# An antibody Fv at a fibronectin type-III domain of receptor-type tyrosine-protein phosphatase beta

Target, a fibronectin type-III domain of human receptor-type tyrosine-protein phosphatase beta: PASVSHLRGSNRNTTDSLWFNWSPASGDFDFYELILYNPNGTKKENWKDKDLTEWRFQGLVPGRKYVLWVVTHSGDLSNKVTAESRTA

Starting Fv: VH: QVQLVQSGAEVKKPGSSVKVSCKASGYTFDDYEISWVRQAPGQGLEYLGIILPLLGIANYNEKFKGRVTITADKSTSTAYMELSSLRSEDTAVYYCARQPPGLYPTKDNDFVWGQGTMVTVSS VL: DVVMTQSPLSLPVTLGQPASISCRSSQSLDYYYGNYNLYWFQQRPGQSPRRLIYKASSRASGVPDRFSGSGSGTDFTLKISRVEAEDVGVYYCMQKGENGLTFGQGTKLEIK

Co-folded model of the target and the binder:
Amino acid sequence: PASVSHLRGSNRNTTDSLWFNWSPASGDFDFYELILYNPNGTKKENWKDKDLTEWRFQGLVPGRKYVLWVVTHSGDLSNKVTAESRTA
Amino acid sequence: QVQLVQSGAEVKKPGSSVKVSCKASGYTFDDYEISWVRQAPGQGLEYLGIILPLLGIANYNEKFKGRVTITADKSTSTAYMELSSLRSEDTAVYYCARQPPGLYPTKDNDFVWGQGTMVTVSS
Amino acid sequence: DVVMTQSPLSLPVTLGQPASISCRSSQSLDYYYGNYNLYWFQQRPGQSPRRLIYKASSRASGVPDRFSGSGSGTDFTLKISRVEAEDVGVYYCMQKGENGLTFGQGTKLEIK
Repeated sequence: PASVSHLRGSNRNTTDSLWFNWSPASGDFDFYELILYNPNGTKKENWKDKDLTEWRFQGLVPGRKYVLWVVTHSGDLSNKVTAESRTA
Repeated sequence: QVQLVQSGAEVKKPGSSVKVSCKASGYTFDDYEISWVRQAPGQGLEYLGIILPLLGIANYNEKFKGRVTITADKSTSTAYMELSSLRSEDTAVYYCARQPPGLYPTKDNDFVWGQGTMVTVSS
Repeated sequence: DVVMTQSPLSLPVTLGQPASISCRSSQSLDYYYGNYNLYWFQQRPGQSPRRLIYKASSRASGVPDRFSGSGSGTDFTLKISRVEAEDVGVYYCMQKGENGLTFGQGTKLEIK
């Protein structure tokens, strides 16, 4: 499957949240898997409908860099893209 | 073609440290997680921690937090596990294993295990 | 933390007969999108483990169809319909969570 495009994050002037948005993956696929890596090695995972183009992660630590993997799943096949953002 | 080749056996005294290496080949090192698992003689498998080399981010089994350090060198495609303050009960075979990131398994995202590294802690 | 409990721990089997291994988790495993974070691994004598089953019931590539997995929630089973000599080894269930891996104690399968 294709990956999402234009993946980018923003803190929207908050200290404990990050919004990530993207353009939908082209072609047919089943769903996205979102994996947010915390600066201390802990990861958060979330499963999303293929129609979603944005997600807000809450409860984050201020002033810290986070990295999001957006994985497009189609059956047993996948593709991924990453982006990073920092809380305020 | 995917291979994880680990460093050789080690004999250590109590209170010392050991650092085991795991050199990966046959895939894009940055795209997969490397976990570390140990197996004491005649015993089962025990998880130590995991790293995503792309990010250098590691996560540890709470039992070993403070004693284990997991790192990766992207330039050499090599992961490392260091265990400090060794005791006799740390005697085990230490394995590295490649696994896909995330919780959603696929048929083609197989775990690939290294050959194991025997670490013996004796006085 | 999730605890994985296998039974039996030792399983002597007559060649050609079926074998069954149970695995119980202390917490319900996630089943979003058909995903039970439950694996079965085989470790032959002197070898590293290999994946047999993922998602509780899906066979990994190259695994013979005499191996099957089943179960949901907290209770899972690995079955071998006809044990062959190369099946000797230790079998582990494992769950993969956000914060790592948890293995069962292992079941040693031997030909009697």

The site lay mostly on the target's β-strands. In the starting design, CDR-H2 covered a patch formed by target Y37, V67 and W69, while CDR-H3 and CDR-L1 shared an aromatic patch around target F31 and W47. Salt bridges joined VH D31 to target K80, VH E33 to target K43, and VL K55 to target D76.

Binder residues are marked VH or VL and numbered sequentially along each chain, not by an antibody scheme. Every structure and every effect on binding was a prediction model's judgment, not a measurement. Each round altered the working design, the best one up to that point.

## CDR-H3 and the neighboring loops

Round 1 combined VH Y104I with VH N109I and was predicted to be neutral. The tyrosine had rested against target F31, W47 and H73. Isoleucine kept these partners and added contact with target E33, including a backbone hydrogen bond, while VH 109 gave up a marginal contact with target S78. Gains and losses elsewhere included a new backbone hydrogen bond between VH K107 and target D76. An aliphatic side chain could apparently stand in for the ring, but neither replacement was kept.

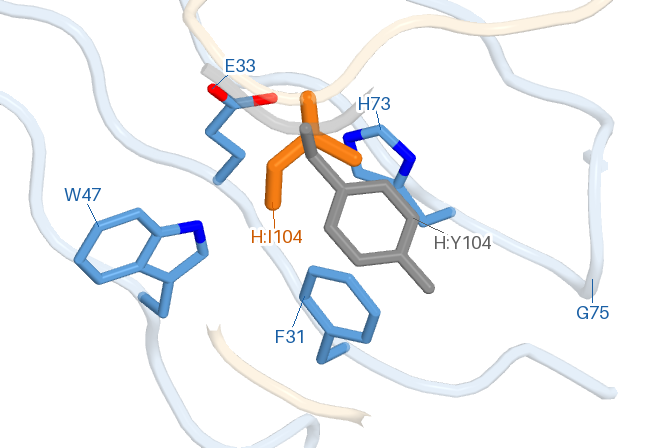
VH Y104I near target F31, E33, W47 and H73, with the old side chain in gray, the new one in orange and target residues in blue. The close-ups each come from a single predicted structure, whose polar contacts are dashed; the description keeps to bonds found in a majority of the models.

In round 2, VH L55I and VL E98Y together made no appreciable difference in silico. Isoleucine met target Y37 and V67 just as its isomer leucine had. The glutamate's hydrogen bond to the backbone of target E45 gave way to a glancing tyrosine contact, which suggested that this bond was dispensable, unless the replacements offset each other.

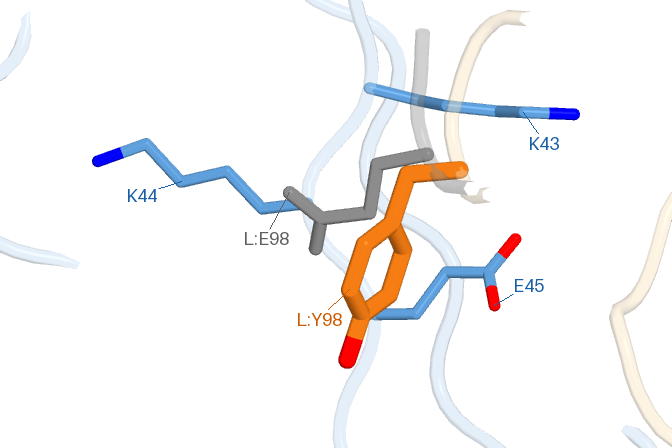
VL E98Y beside target K43, K44 and E45.

VH Y104S, in round 3, was also computed to be neutral. Serine surrendered the ring's contacts with target F31, W47 and H73 and formed a hydrogen bond to target E33. Either the polar bond compensated or the aromatic packing contributed less than its extent implied. The starting sequence remained the working design.

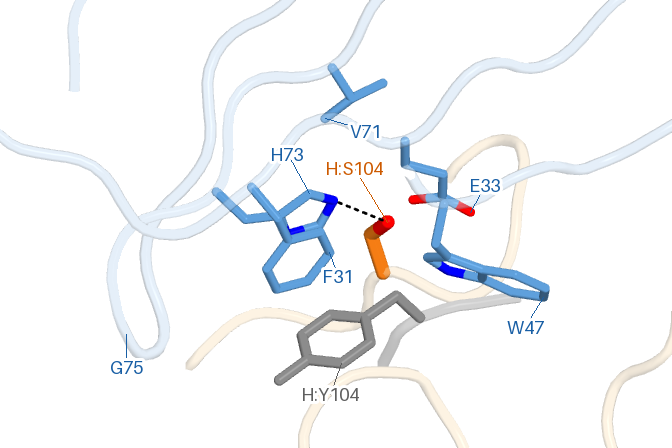
VH Y104S among target F31, E33, W47 and H73.

Round 4 paired VH P101I with VL Y33I, and the result outperformed the working design in silico. Proline had touched target W69, and isoleucine reached target K80 as well, whose long methylene chain can serve as a nonpolar surface. VL 33 shifted from target F31 to W47, which VL Y36 also engaged, while VH D31 lost its salt bridge to target K80. Added nonpolar packing may have outweighed that loss, although this round could not apportion the credit. Both replacements were carried forward.

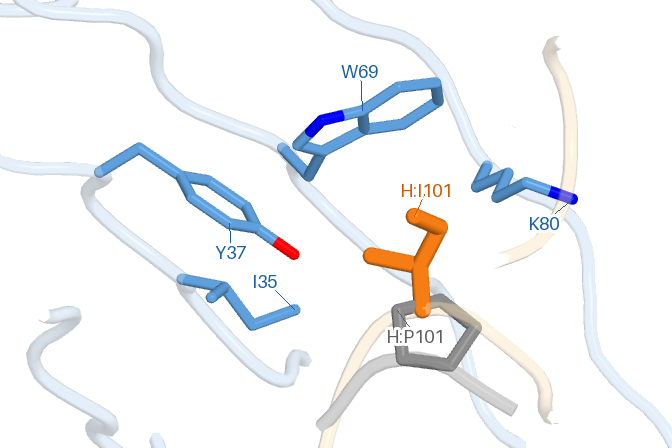
VH P101I with target I35, Y37, W69 and K80.

With VH L103I in round 5, the Fv was no more or less likely to bind, by the model. Both isomers lay against target E45 and made a backbone hydrogen bond to target E33. A main-chain bond can survive a change in side-chain branching, which probably explained the tolerance. Leucine stayed.

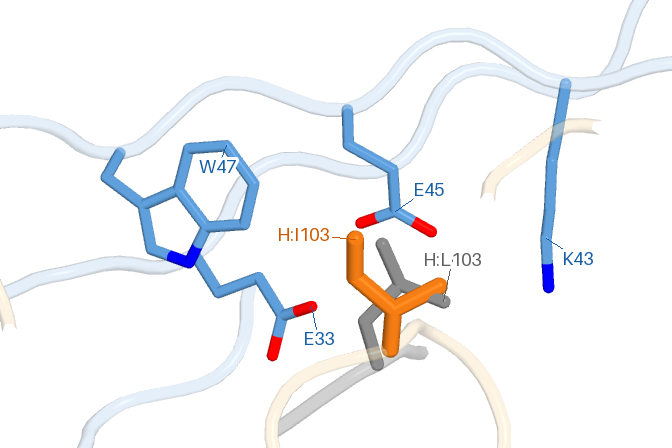
VH L103I near target E33, K43, E45 and W47.

Round 6 introduced VH Y104D, which was predicted to be strongly deleterious and was discarded. The tyrosine had contacted target F31, W47 and H73, but the variant could not be placed reliably on the target, so its contacts were unknown. Since isoleucine and serine had been tolerated, loss of the ring was an unlikely cause. A more plausible one was repulsion between the new carboxylate and that of target E33.

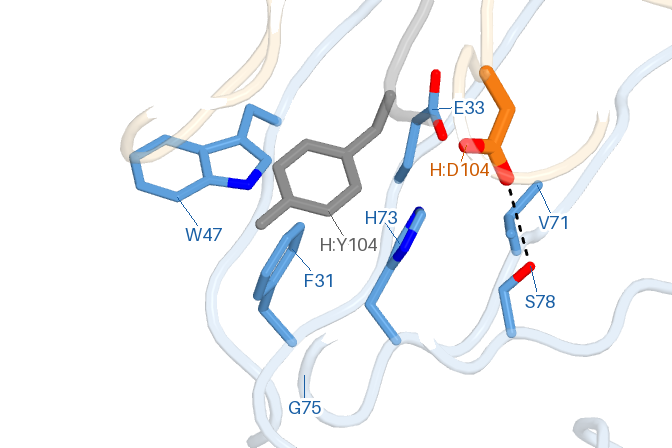
VH Y104D with target F31, E33, W47 and H73.

## Around target W47 and D76

The reversion VL I33Y, in round 7, was computed to be neutral. The side chain moved from target W47 back to F31, and VL Y31 took over from VL Y36 against target W47. CDR-L1 seemed able to cover this aromatic patch in either arrangement, which pointed to VH I101 as the main source of the gain in round 4. VL I33 was retained.

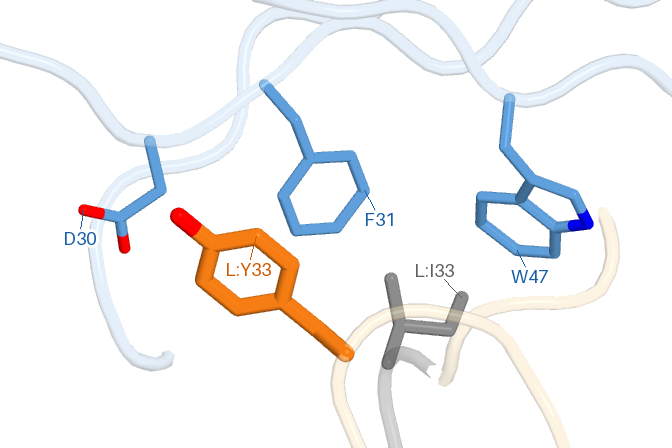
VL I33Y beside target D30, F31 and W47.

Round 8 tried VH K107R, which performed on a par with the working design in silico and was not adopted. Arginine lay against target D76 as lysine had, preserving a long cationic side chain beside an acidic one. VH I101 lost its contact with target K80 at no evident cost.

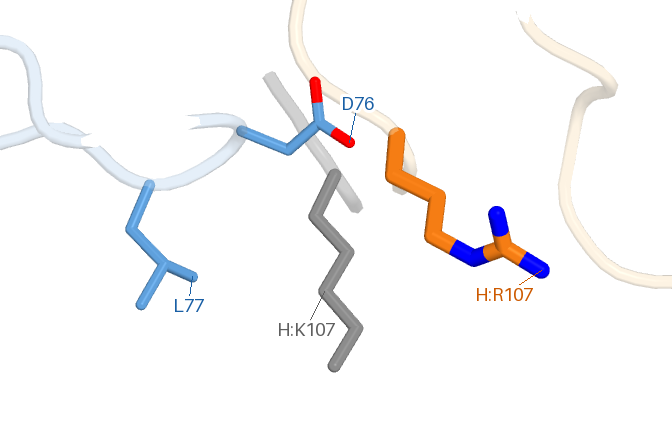
VH K107R next to target D76 and L77.

The framework replacement VL Y54Q, in round 9, was predicted to be neutral. Tyrosine had both leaned on target D76 and hydrogen-bonded to it, whereas glutamine made no persistent contact. Those interactions seemed to add little, perhaps because water or nearby binder lysines could satisfy the aspartate. The tyrosine remained.

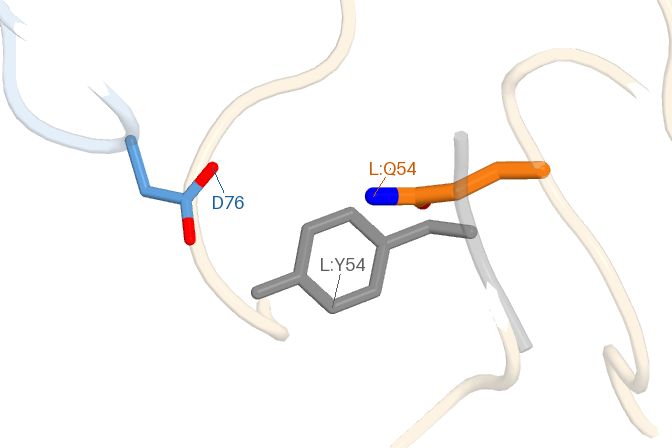
VL Y54Q with target D76.

In round 10, VL I33W was computed to be unfavorable. Isoleucine had sat against target W47, but tryptophan found no stable partner. Nearby, VL Y31 displaced VL Y36 at target W47. VH I101 gained a backbone hydrogen bond to target K43, but VL K96 also came close to that lysine, bringing like charges together. As isoleucine and tyrosine both fitted, the larger indole may have forced a less suitable arrangement. It was dropped.

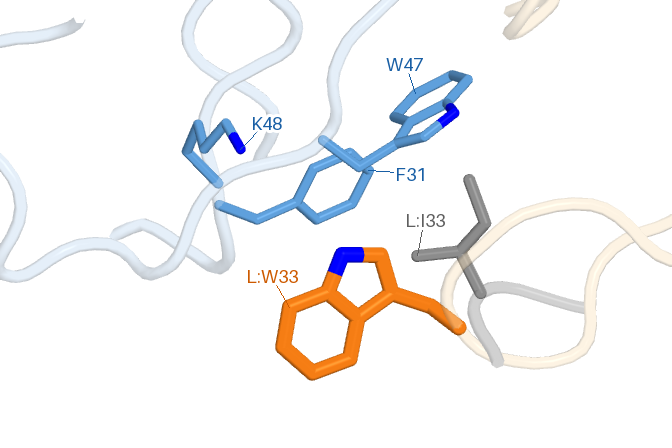
VL I33W near target F31, W47 and K48.

VL Y32R, in round 11, left the modelled likelihood of binding about the same. A ring contact with target W47 was exchanged for a salt bridge to target D49. Exposed ion pairs often yield little once the cost of shedding water is paid, so the trade may have been even. It was not carried forward.

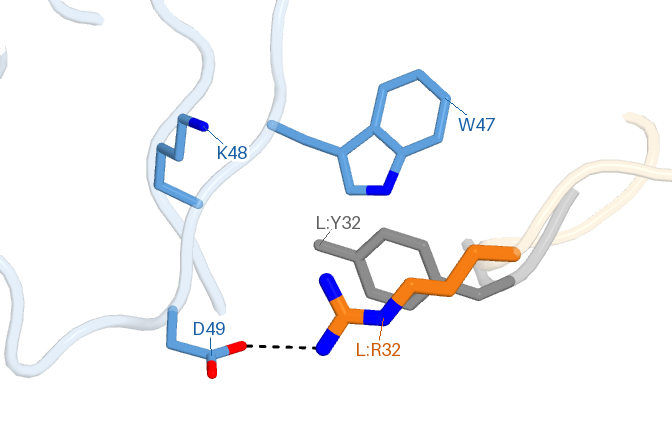
VL Y32R beside target W47, K48 and D49.

Round 12 made the replacement VH L103V, predicted to be neutral. Valine preserved the backbone hydrogen bond to target E33 and the contact with target E45, and also touched target W47. Leucine, isoleucine and valine thus appeared interchangeable here, and the working design kept leucine.

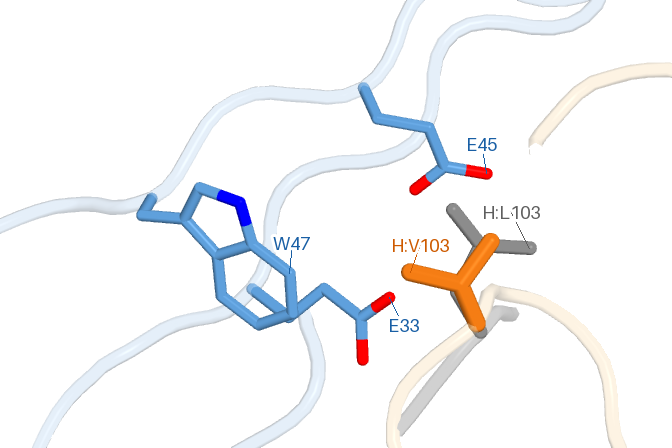
VH L103V with target E33, E45 and W47.

## CDR-H2 and the surface from target Y37 to W69

In round 13, VH L55A was computed to be strongly favorable. Leucine had lain across target Y37 and V67, whereas alanine only grazed V67. Other residues gained contacts, however: VH E33 with target Y37, and VH L54 with target T82. Leucine, and presumably the isoleucine of round 2, may have propped the loop away from the sheet, so that removing bulk let its neighbors settle. Alanine entered the working design.

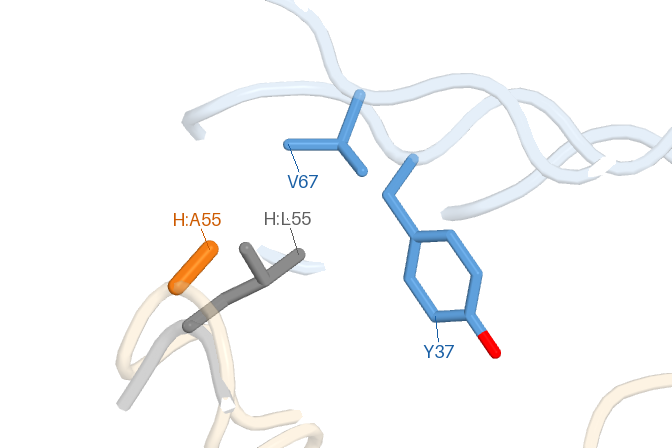
VH L55A near target Y37 and V67.

VH A58P, in round 14, underperformed in silico and was set aside. Alanine and proline alike only skimmed target N40 and G41. Farther away, VH D31 gained contact with target W69, and the hydrogen bonding between VH K107 and target D76 shifted. These contacts did not explain the loss. Proline restricts the backbone and lacks an amide hydrogen, so it may have strained CDR-H2.

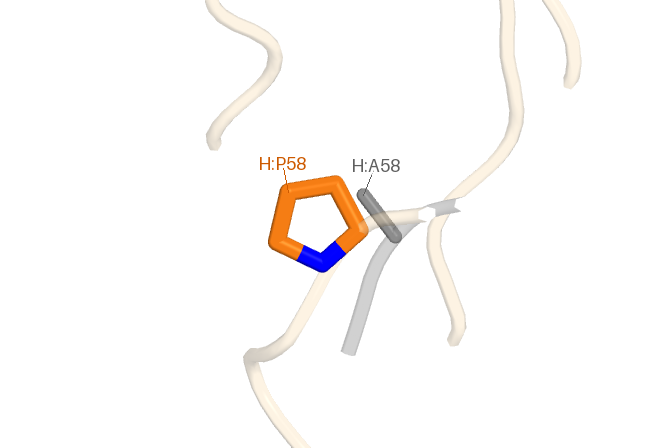
VH A58P, with no target residue near enough to be drawn.

Round 15 tested the reversion VH I101P alone, and the Fv became less likely to bind, by the model. Both residues contacted target W69 and K80, so the partners offered no explanation. Isoleucine may have fitted them more closely or allowed CDR-H3 a better conformation. The result supported the inference from round 7, and isoleucine stayed.

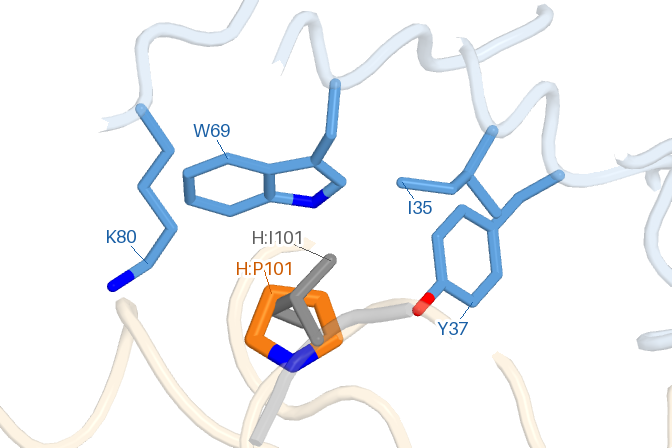
VH I101P with target I35, Y37, W69 and K80.

VH I57Y, in round 16, was predicted to be beneficial. Isoleucine had reached only target G41. Tyrosine spread along target Y37, N38 and P39 and hydrogen-bonded to the backbone of target K65. A flat ring tipped with a hydroxyl seemed well suited to a strand end that offered both packing surface and an accessible main chain. The replacement was carried forward.

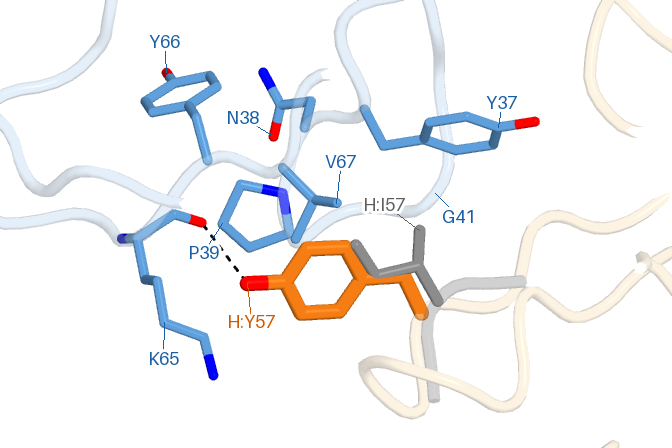
VH I57Y among target Y37, N38, P39, G41 and K65.

Round 17 combined VH Y57F with VH I101P and was computed to be strongly unfavorable. Phenylalanine kept the ring contacts and touched target K65, but could not form the hydrogen bond. Proline still met target W69 and K80, while VH L52 replaced VH L54 against target W69. The decline exceeded that for proline alone in round 15, hinting that the hydroxyl mattered, although VH Y57F was never tested separately. Neither replacement was kept.

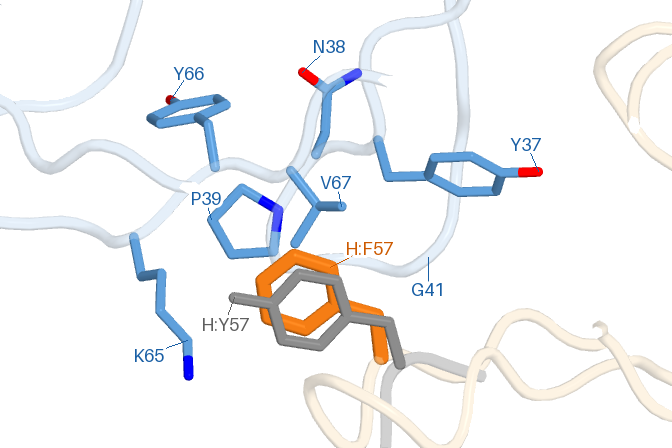
VH Y57F beside target Y37, N38, P39 and K65.

In round 18, VH I101W was predicted to be neutral and was not adopted. Tryptophan retained target W69 and K80 and extended to V71 and N79. VH D31 regained its salt bridge and VH L52 added contacts, but VH L54 withdrew from target W69 and T82, and VL I33 from target F31. The site evidently had room for an indole, though gains and losses may have cancelled.

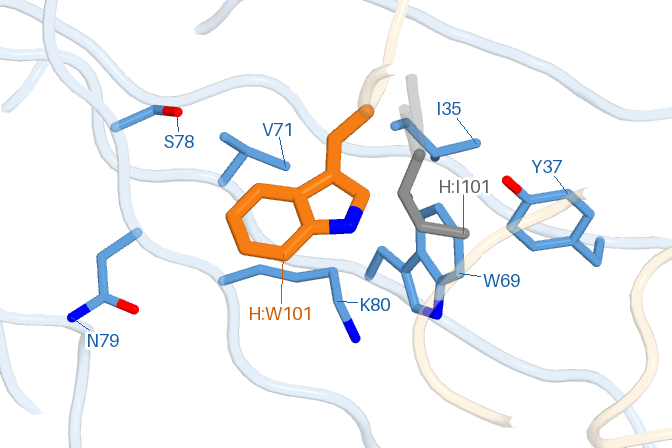
VH I101W with target W69, V71, N79 and K80.

## The interface as a whole

The best design was that of round 16, carrying VH L55A, VH I57Y, VH P101I and VL Y33I. It far outperformed the starting Fv in silico, and its interface was predicted with confidence.

Final Fv: VH: QVQLVQSGAEVKKPGSSVKVSCKASGYTFDDYEISWVRQAPGQGLEYLGIILPLAGYANYNEKFKGRVTITADKSTSTAYMELSSLRSEDTAVYYCARQPIGLYPTKDNDFVWGQGTMVTVSS VL: DVVMTQSPLSLPVTLGQPASISCRSSQSLDYYIGNYNLYWFQQRPGQSPRRLIYKASSRASGVPDRFSGSGSGTDFTLKISRVEAEDVGVYYCMQKGENGLTFGQGTKLEIK

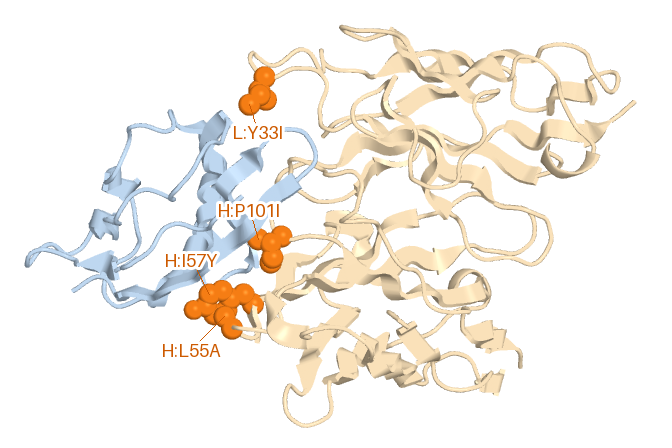
The final complex, with the target in pale blue, the binder in pale orange and side chains that differ from the start as orange spheres.

The predictions favored a close heavy-chain fit to the target surface around Y37, V67 and W69. This meant a small side chain at VH 55, a tyrosine at VH 57 able to reach the backbone of target K65, and a sizeable hydrophobic residue at VH 101, either isoleucine or tryptophan, against target W69 and K80. VH E33, L52 and L54 also contacted this surface, and salt bridges from VH E33 to target K43 and from VL K55 to target D76 persisted, but these binder residues were never varied.

Elsewhere the model allowed more freedom. It accepted any branched aliphatic residue at VH 103, the uncharged tyrosine, isoleucine or serine at VH 104, lysine or arginine at VH 107, and isoleucine or tyrosine at VL 33. It disfavored aspartate at VH 104 near target E33, tryptophan at VL 33, proline at VH 58 or VH 101, and leucine-sized bulk at VH 55, where giving up direct contact brought the largest predicted gain.